Mutating a nanobody against the chi subunit of DNA polymerase III

The nanobody covered a patch of the chi subunit of gammaproteobacterial DNA polymerase III where beta strands lie beside a helix. The surface mixed hydrophobic side chains with several arginines and a histidine. All structures were computed, and every stated effect on binding was a computational prediction from scoring the interface, not an experimental measurement.

Target sequence: MTRVDFYILADADPGQRDHYTCRLVEKAWRRGLRIFIHCADEADAAQLDERLWTFRDRAFLPHERSPGSDDTAVVLGSGDQPPATFDLLVNRAPEPPLFFSQFERVAEVVNQDPAVRDPGRRRFAFYRDRGYSLHHHRIEEAAA

Starting nanobody: EVQLVESGGGLVQAGGSLRLSCVASGITISKELMAWYRQPPGNERDWVATIFGDSTTYADSVKGRFTVSRDNAKNTLYLQMNSLEPEDTATYYCWDGFRSIWGQGTLVTVSS

Folding the sequences together gives this model.
């Protein structure tokens, strides 16, 4: 059954939220996981795509926009099309994508910005009401 | 300034009940991810329960015995503890997740 992890950030800075998201994805990728990033829209996908190339001096994180090749471990998308077999869903959309339960894990990154926090609270309720395993992690942010 | 103040701890016999309170100031707890943790004597803090909006989650060791709730008018978080066991003996802490602010703690001792 899908496990849902909420990563809680201290501030409201969109840049720091994007940066942590990139580091979360990199860590999962280094562990051999296949990651699908479900973005809120095409603008969000474009912004995060750029950040994935640039978030560290030696950013060697291979990724593609959906549909991605069969060999690509990190794929970004913003539509309703379900991915191929992936391990981790990183959700950035206000609602969970309809295909979220096909993943072993869902990652939610939330901070104090009401535009992020309040939809995050609703997604927390969504997962809880359906009996999914919910965990939270408080993240102390550090320089890159 | 944000403050969290716990109360309601004490000595109780095994099988008994207690209700802990956490009064918050400087934040509106209905918007927060709030949690209860406990620290048994000589051990690290363990997660007990979380509330975010109206949704609650519990550690396996307390499911069915403990209930977290909130009174928005009093800006107060509660932990109702039923069927207490000696293993529940700990200092209980209220925690605000976004700010990572802890209360001072309230001691619960469960005697056999």
């Amino acid at each position: 059954m899908t496990r849902v992890d909420f990563y809680i950030l201290a501030d409201a800075d969109p840049g720091q939220r994007d940066h942590y998201t990139c580091r979360l994805v990199e860590k999962a990728w280094r562990r051999g996981l296949r990651i699908f990033i479900h973005c809120a829209d095409e603008a969000d996908a474009a912004q995060l795509d750029e950040r994935l190339w640039t978030f560290r001096d030696r950013a060697f994180l291979p990724h593609e926009r959906s549909p991605g090749s069969d060999d690509t471990a990190v794929v970004l998308g913003s539509g309703d099309q379900p991915p191929a077999t992936f391990d981790l869903l990183v959700n950035r959309a206000p609602e969970p994508p309809l295909f979220f339960s096909q993943f072993e894990r869902v990652a939610e990154v939330v901070n104090q910005d009401p535009a992020v926090r309040d939809p995050g609270r609703r997604r927390f309720a969504f997962y809880r009401d359906r009996g999914y395993s919910l965990h939270h992690h408080r993240i102390e942010e550090a320089a890159a | 300034e944000v403050q969290l103040v716990e109360s309601g701890g004490g000595l109780v016999q095994a099988g008994g009940s207690l209700r802990l309170s956490c009064v918050a100031s400087g934040i509106t707890i209905s918007k927060e991810l709030m949690a209860w943790y406990r620290q048994p004597p000589g051990n690290e803090r363990d997660w007990v329960a979380t509330i975010f909006g109206d949704s609650t989650t519990y550690a396996d060791s307390v499911k069915g015995r403990f209930t977290v709730s909130r009174d928005n008018a009093k800006n107060t978080l509660y932990l109702q503890m039923n069927s207490l066991e000696p293993e529940d003996t700990a200092t209980y802490y209220c925690w605000d997740g976004f700010r990572s602010i802890w209360g001072q703690g309230t001691l619960v001792t469960v005697s056999s």

Residues were numbered sequentially along each chain, without an antibody numbering scheme. Each candidate was made from the best design so far, called the template, and compared with it.

The first candidate, Ser55→Asn/Ser100→Gly, scored far below the starting design. In CDR2, Ser55 had rested against the target's Phe124 and Arg128, while Ser100 in CDR3 had touched its Arg138. Asparagine added bulk at one site and glycine removed the side chain at the other. The mutant could not be placed reliably, so the cause stayed unclear.

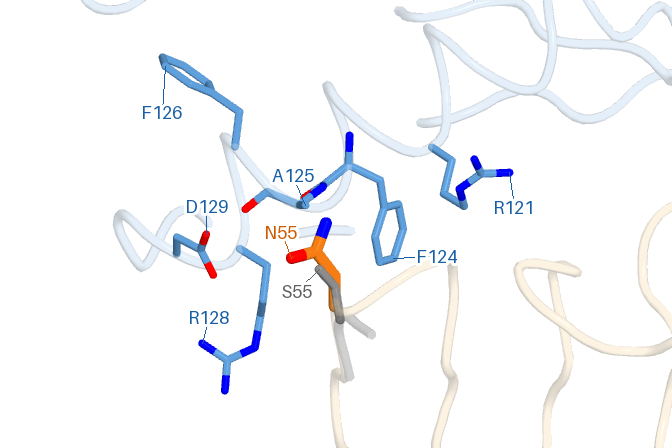
Ser55→Asn overlaid on the template's pose near Phe124 and Arg128, with the old side chain in gray, the new one in orange and target residues in blue. Dashes in these pictures mark polar contacts in a single prediction; only those that persist from model to model count as bonds in the text.

Ser55→Gln/Phe98→Thr also landed far below the template. Phe98 in CDR3 had packed against the target's Ile8, Val110, Asn111, Gln112 and Arg117, and its backbone had hydrogen-bonded to Arg138. No dependable pose emerged. A small, polar threonine would probably cover much less of that surface, although the longer side chain at 55 could also have contributed.

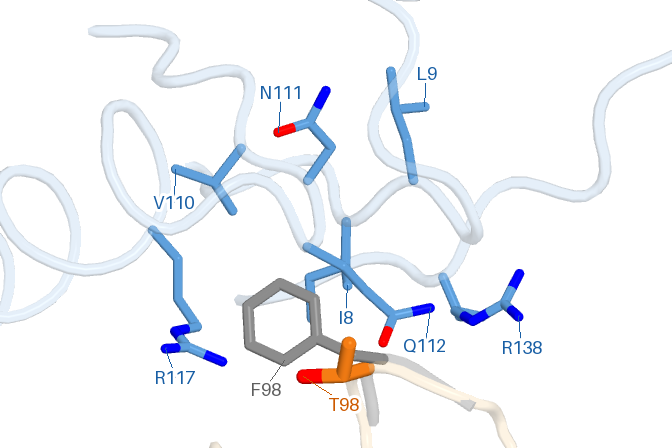
Phe98→Thr overlaid on the template's pose, among the target's Ile8, Val110, Gln112 and Arg117.

With Lys31→Thr/Asp54→Glu, the candidate scored plainly below the template. Lys31 in CDR1 had only grazed the target's Arg117 and Arg121, and Asp54 in CDR2 had made no lasting contact. Removing a positive charge near arginines might have seemed helpful, yet the pose became uncertain, and the old contacts did not explain why.

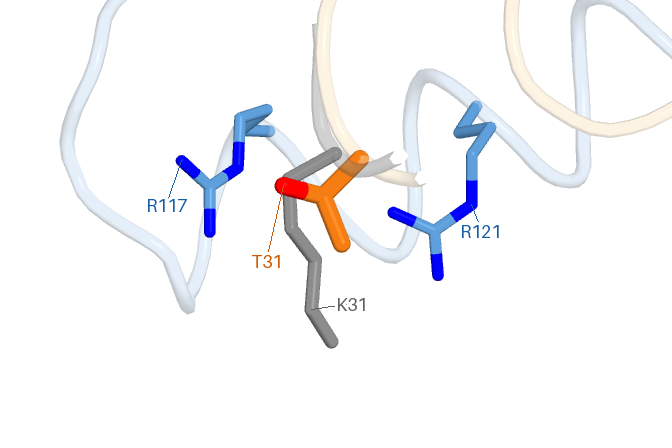
Lys31→Thr overlaid on the template's pose, beside the target's Arg117 and Arg121.

Thr50→Ala/Ser100→Asp fell far below the template. Thr50 in CDR2 had packed on the target's His136 and hydrogen-bonded to it, a bond that alanine's side chain cannot make. Aspartate at 100 could in principle pair with the target's Arg138, but the acidic Glu140 lay nearby too. Without a trustworthy pose, neither effect could be checked.

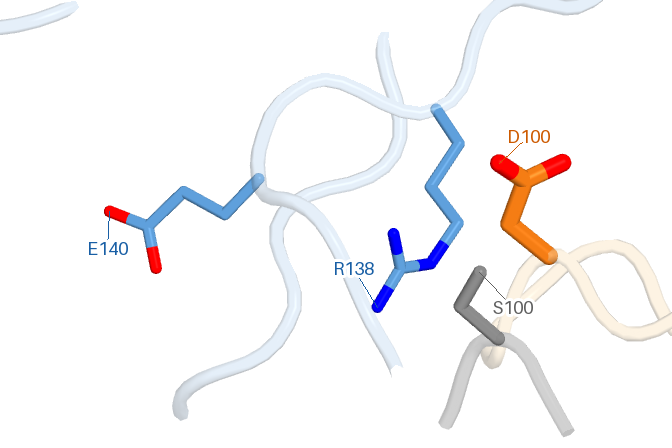
Ser100→Asp with the target's Arg138 and Glu140.

The pair Leu33→Phe/Phe98→Tyr scored far below the template as well. Leu33 in CDR1 had sat against the target's Ile8 and His136. Both mutations enlarged side chains already in contact, and tyrosine brought a hydroxyl to a partly hydrophobic site. Crowding was a plausible cause, but the model settled on no clear arrangement.

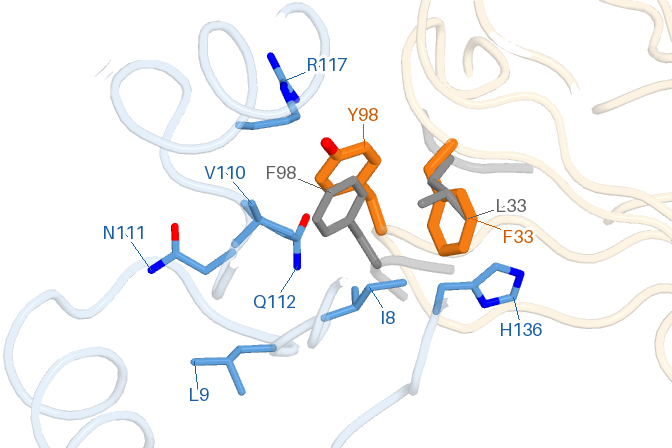
Leu33→Phe/Phe98→Tyr overlaid on the template's pose, with the target's Ile8, Val110, Gln112 and His136.

Ser55→Arg/Phe98→Thr came in far below the template. The ring at 98 was again removed, and this time a positive charge was introduced where Ser55 had touched the target's Arg128. The binder's position was left in doubt. Because both poor candidates with Thr98 also changed position 55, threonine alone could not be blamed.

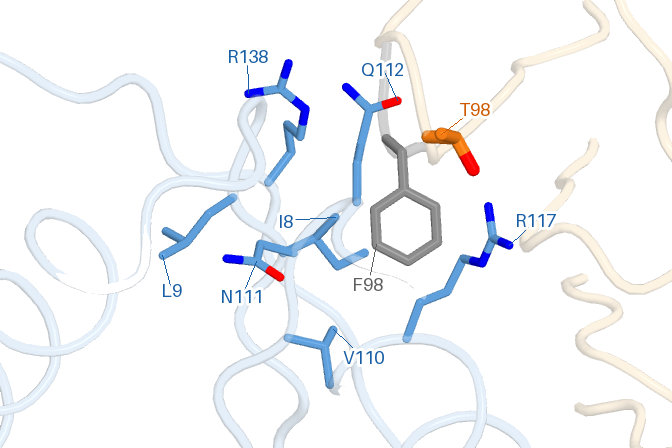
Phe98→Thr overlaid on the template's pose, near the target's Ile8, Asn111, Arg117 and Arg138.

Ser30→Asp/Ser100→Tyr scored far above the starting design and became the template. Where Ser100 had touched only the target's Arg138, Tyr100 also packed on Ile8, Leu9, Ala10 and Gln112 and hydrogen-bonded to the backbone of Ile139. A broad ring with a polar tip appeared well suited to this meeting of strands and loops. In CDR1, Ser30 had brushed the target's Arg121, whereas Asp30 made no persistent contact. The contacts pointed to tyrosine, but the mutations were never separated.

The whole pose shifted too. The binder's Lys31 gained a backbone hydrogen bond to Arg128, Glu32 formed a salt bridge with Arg121, and Leu33 traded Ile8 for Phe124. Thr50 lost its hydrogen bond to His136, and Phe52 left Gly120. Phe98 now lay toward the target's Phe6 and the helix, with its backbone bonded to Gln112.

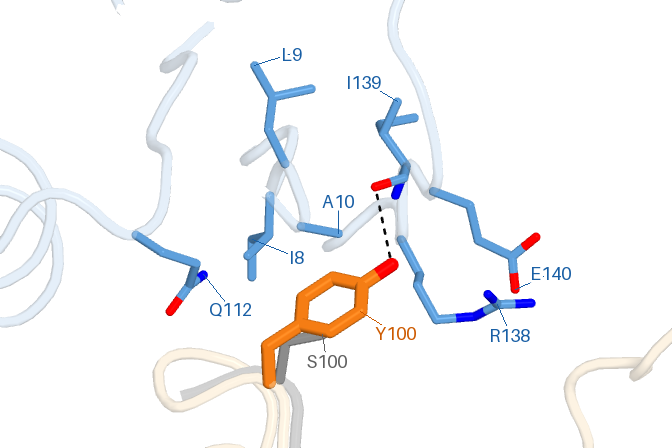
Ser100→Tyr with the target's Ile8, Leu9, Ala10, Gln112, Arg138 and Ile139.

Phe52→Ile/Phe98→Leu rose far above that template and replaced it, keeping Asp30 and Tyr100. In CDR2, Ile52 retained the phenylalanine's contacts with the target's Phe124, Arg128 and Leu134. Leu98 still packed on Phe6, Ile8, Arg121 and Phe124 and kept the backbone bond to Gln112, but gave up Val110 and Gly120. The binder's Arg99 newly packed on Arg121. Smaller aliphatic side chains may have fitted around Phe124 more comfortably than rings, though the contacts alone did not account for so large a predicted gain.

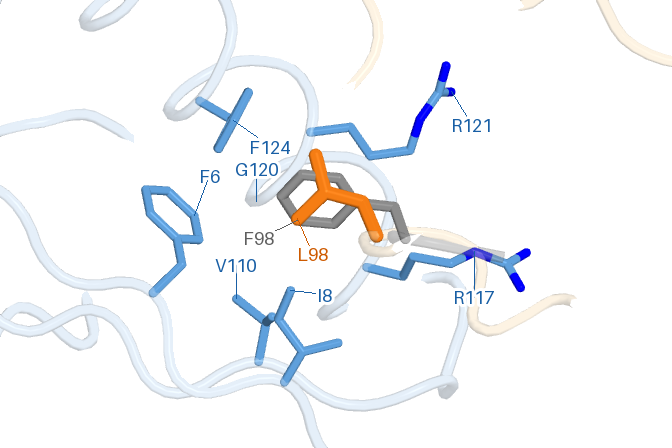
Phe98→Leu with the target's Phe6, Ile8, Val110, Arg121 and Phe124.

Lys31→Tyr/Tyr100→Leu dropped far below the new template. Lys31 had packed along the target's Arg128 as well as bonding to it through the backbone. Leucine at 100 remained hydrophobic but lacked the flat ring and hydroxyl of the tyrosine that had stretched from Ile8 to Ile139. Either change could have mattered, and no reliable complex was predicted.

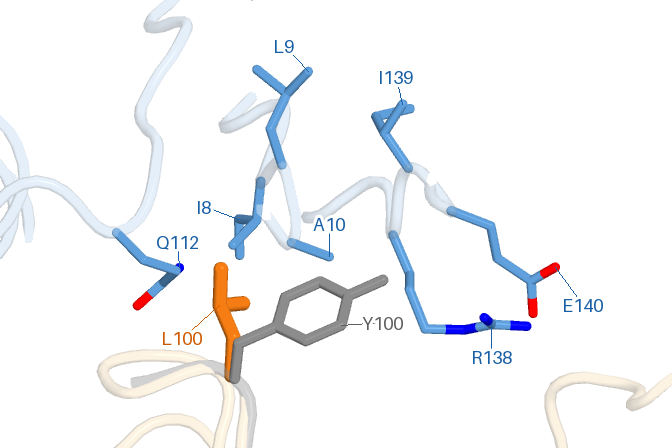
Tyr100→Leu overlaid on the template's pose, near the target's Ile8, Gln112, Arg138 and Ile139.

The score for Lys31→Arg/Gly97→Leu was far below the template's. Arg31 kept the lysine's contacts and added a salt bridge to the target's Asp129, but held its charge close to the like-charged Arg128. In CDR3, Gly97 had hardly reached the target's Ile8, whereas Leu97 packed on His136 and Arg138, and Thr50 regained its bond to His136. In exchange, the binder's Trp95 lost contact with His136, Tyr100 with Ile8, and Trp102 with Arg138. The leucine may have displaced these aromatic neighbours, a reminder that new contacts can cost more than they bring.

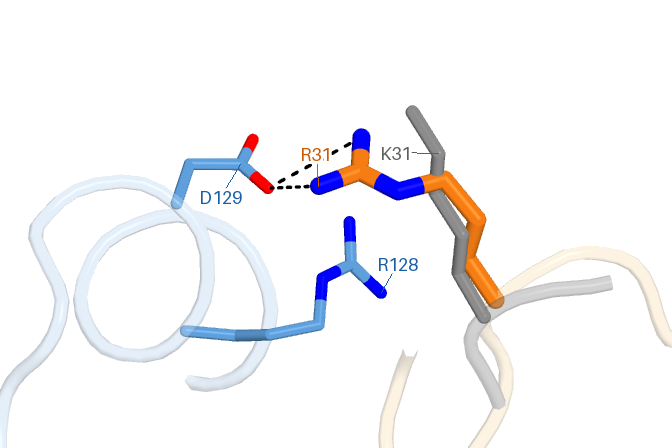
Lys31→Arg with the target's Arg128 and Asp129.

Gly97→Ser/Tyr100→Val likewise scored far below the template, and its pose was unresolved. Valine was probably too short to span the target surface that Tyr100 had covered. Serine added little bulk near the target's Ile8, but any replacement of glycine restricts the backbone and might have reshaped CDR3.

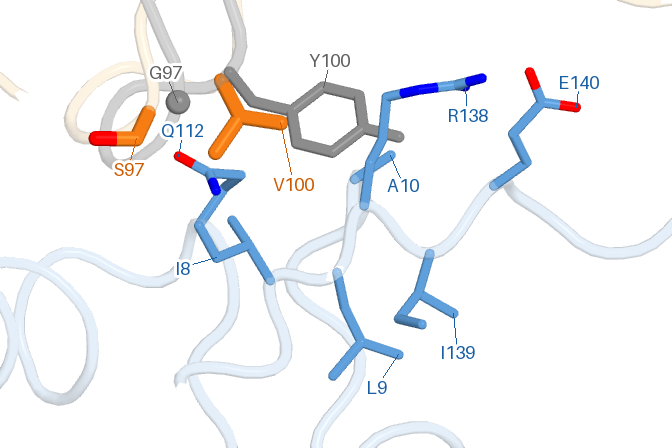
Gly97→Ser/Tyr100→Val overlaid on the template's pose, with the target's Ile8, Ala10, Arg138 and Ile139.

Leu98→Phe/Tyr100→Ser, which restored two starting residues, finished far below the template. Ser100 made only glancing contact with the target's Gln112, losing the tyrosine's broad packing and its bond to Ile139. Phe98 picked up Val110 and Gly120 but left Ile8, and the binder's Arg99 came away from Arg121. The vacated tyrosine site was the most visible loss, although both reversions may have counted.

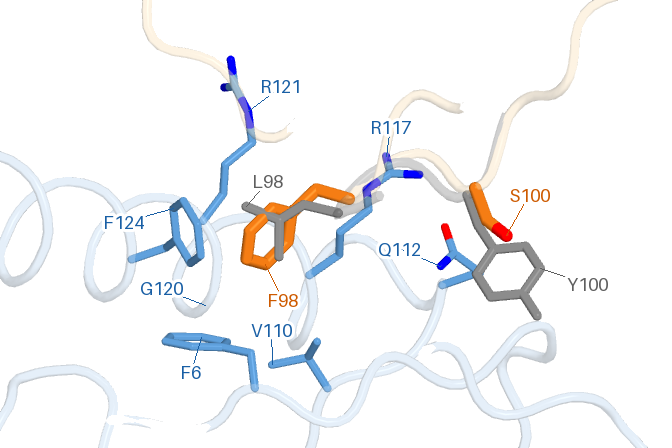
Leu98→Phe/Tyr100→Ser with the target's Phe6, Val110, Gln112, Arg121 and Phe124.

Thr50→Val/Gly97→Tyr gave a score far below the template. Valine matched the shape of the threonine that had packed on the target's His136, but lacked its hydroxyl. Tyrosine was a much greater change, putting a ring where glycine had barely met Ile8. A shortage of room at 97 seemed the likelier problem, though no convincing pose was available to confirm it.

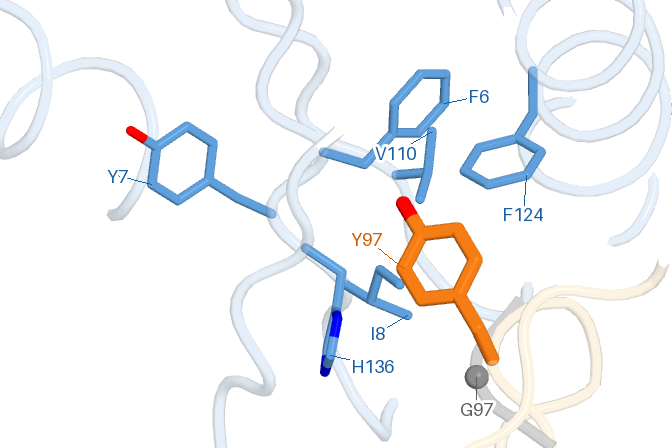
Gly97→Tyr overlaid on the template's pose, near the target's Phe6, Ile8, Phe124 and His136.

For Leu33→Arg/Ala35→Gly, the result was far below the template, with the binder's placement uncertain. Leu33 had packed on the target's Phe124 and His136, so arginine brought a positive charge to a largely nonpolar contact on an already basic surface. Ala35, also in CDR1, had no stable target contact, and any effect of glycine there was presumably indirect.

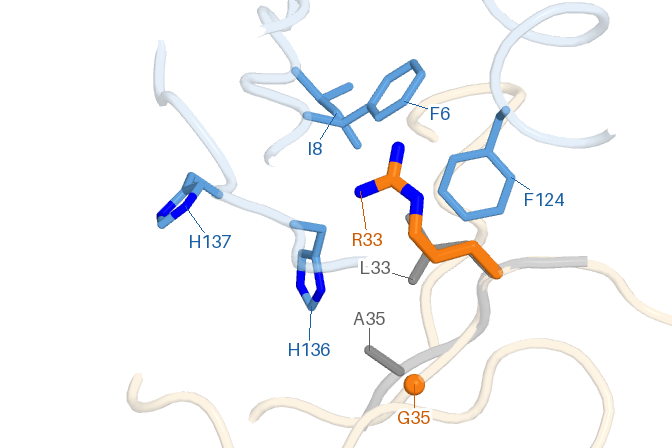
Leu33→Arg/Ala35→Gly overlaid on the template's pose, with the target's Ile8, Phe124 and His136.

Leu98→Phe/Arg99→Gly scored far below the template. Phe98 again exchanged the target's Ile8 for Val110 and Gly120. Arg99 had packed on the target's Arg121 despite their like charges, whereas Gly99 only skimmed Gln112 and Arg121. Any relief from repulsion was apparently outweighed, perhaps by lost packing, a looser loop or the returning ring at 98.

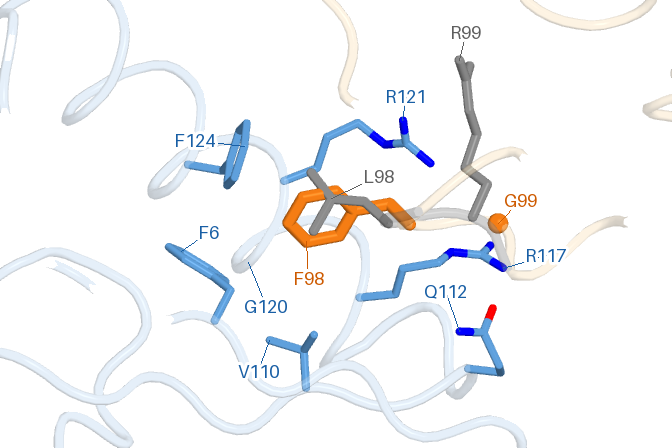
Leu98→Phe/Arg99→Gly with the target's Phe6, Val110, Gln112, Arg121 and Phe124.

The best design overall carried Ser30→Asp/Phe52→Ile/Phe98→Leu/Ser100→Tyr. It scored far above the start, and its interface was predicted with confidence.

Final nanobody: EVQLVESGGGLVQAGGSLRLSCVASGITIDKELMAWYRQPPGNERDWVATIIGDSTTYADSVKGRFTVSRDNAKNTLYLQMNSLEPEDTATYYCWDGLRYIWGQGTLVTVSS

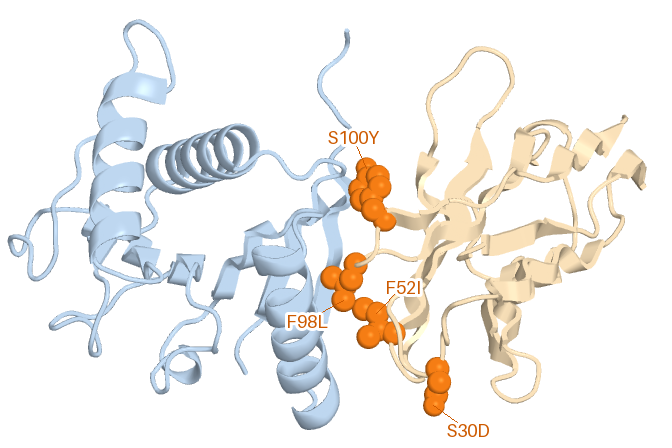
The whole final complex, with the target in pale blue, the binder in pale orange and the side chains that differ from the start as orange spheres.

The predictions favored a binder with tyrosine at 100, covering the target's Ile8 to Ala10, Gln112 and Arg138 and bonding to the backbone of Ile139. They favored medium-sized aliphatic side chains around the target's Phe124, supplied by Leu33, Ile52 and Leu98, with Leu98 also reaching Phe6 and Ile8. The target's His136 and Arg138 were met by the binder's Tyr37 and Trp95, helped by Thr50 on the histidine and Trp102 on the arginine. Along the helix, the binder's Glu32 paired with Arg121, while Lys31 and Arg99 packed on Arg128 and Arg121.

The changes to avoid were a smaller side chain in place of Tyr100, any side chain at Gly97, a ring or positive charge at 33, and a return to phenylalanine at 98. Since mutations always came in pairs, each of these preferences remained an inference from the models.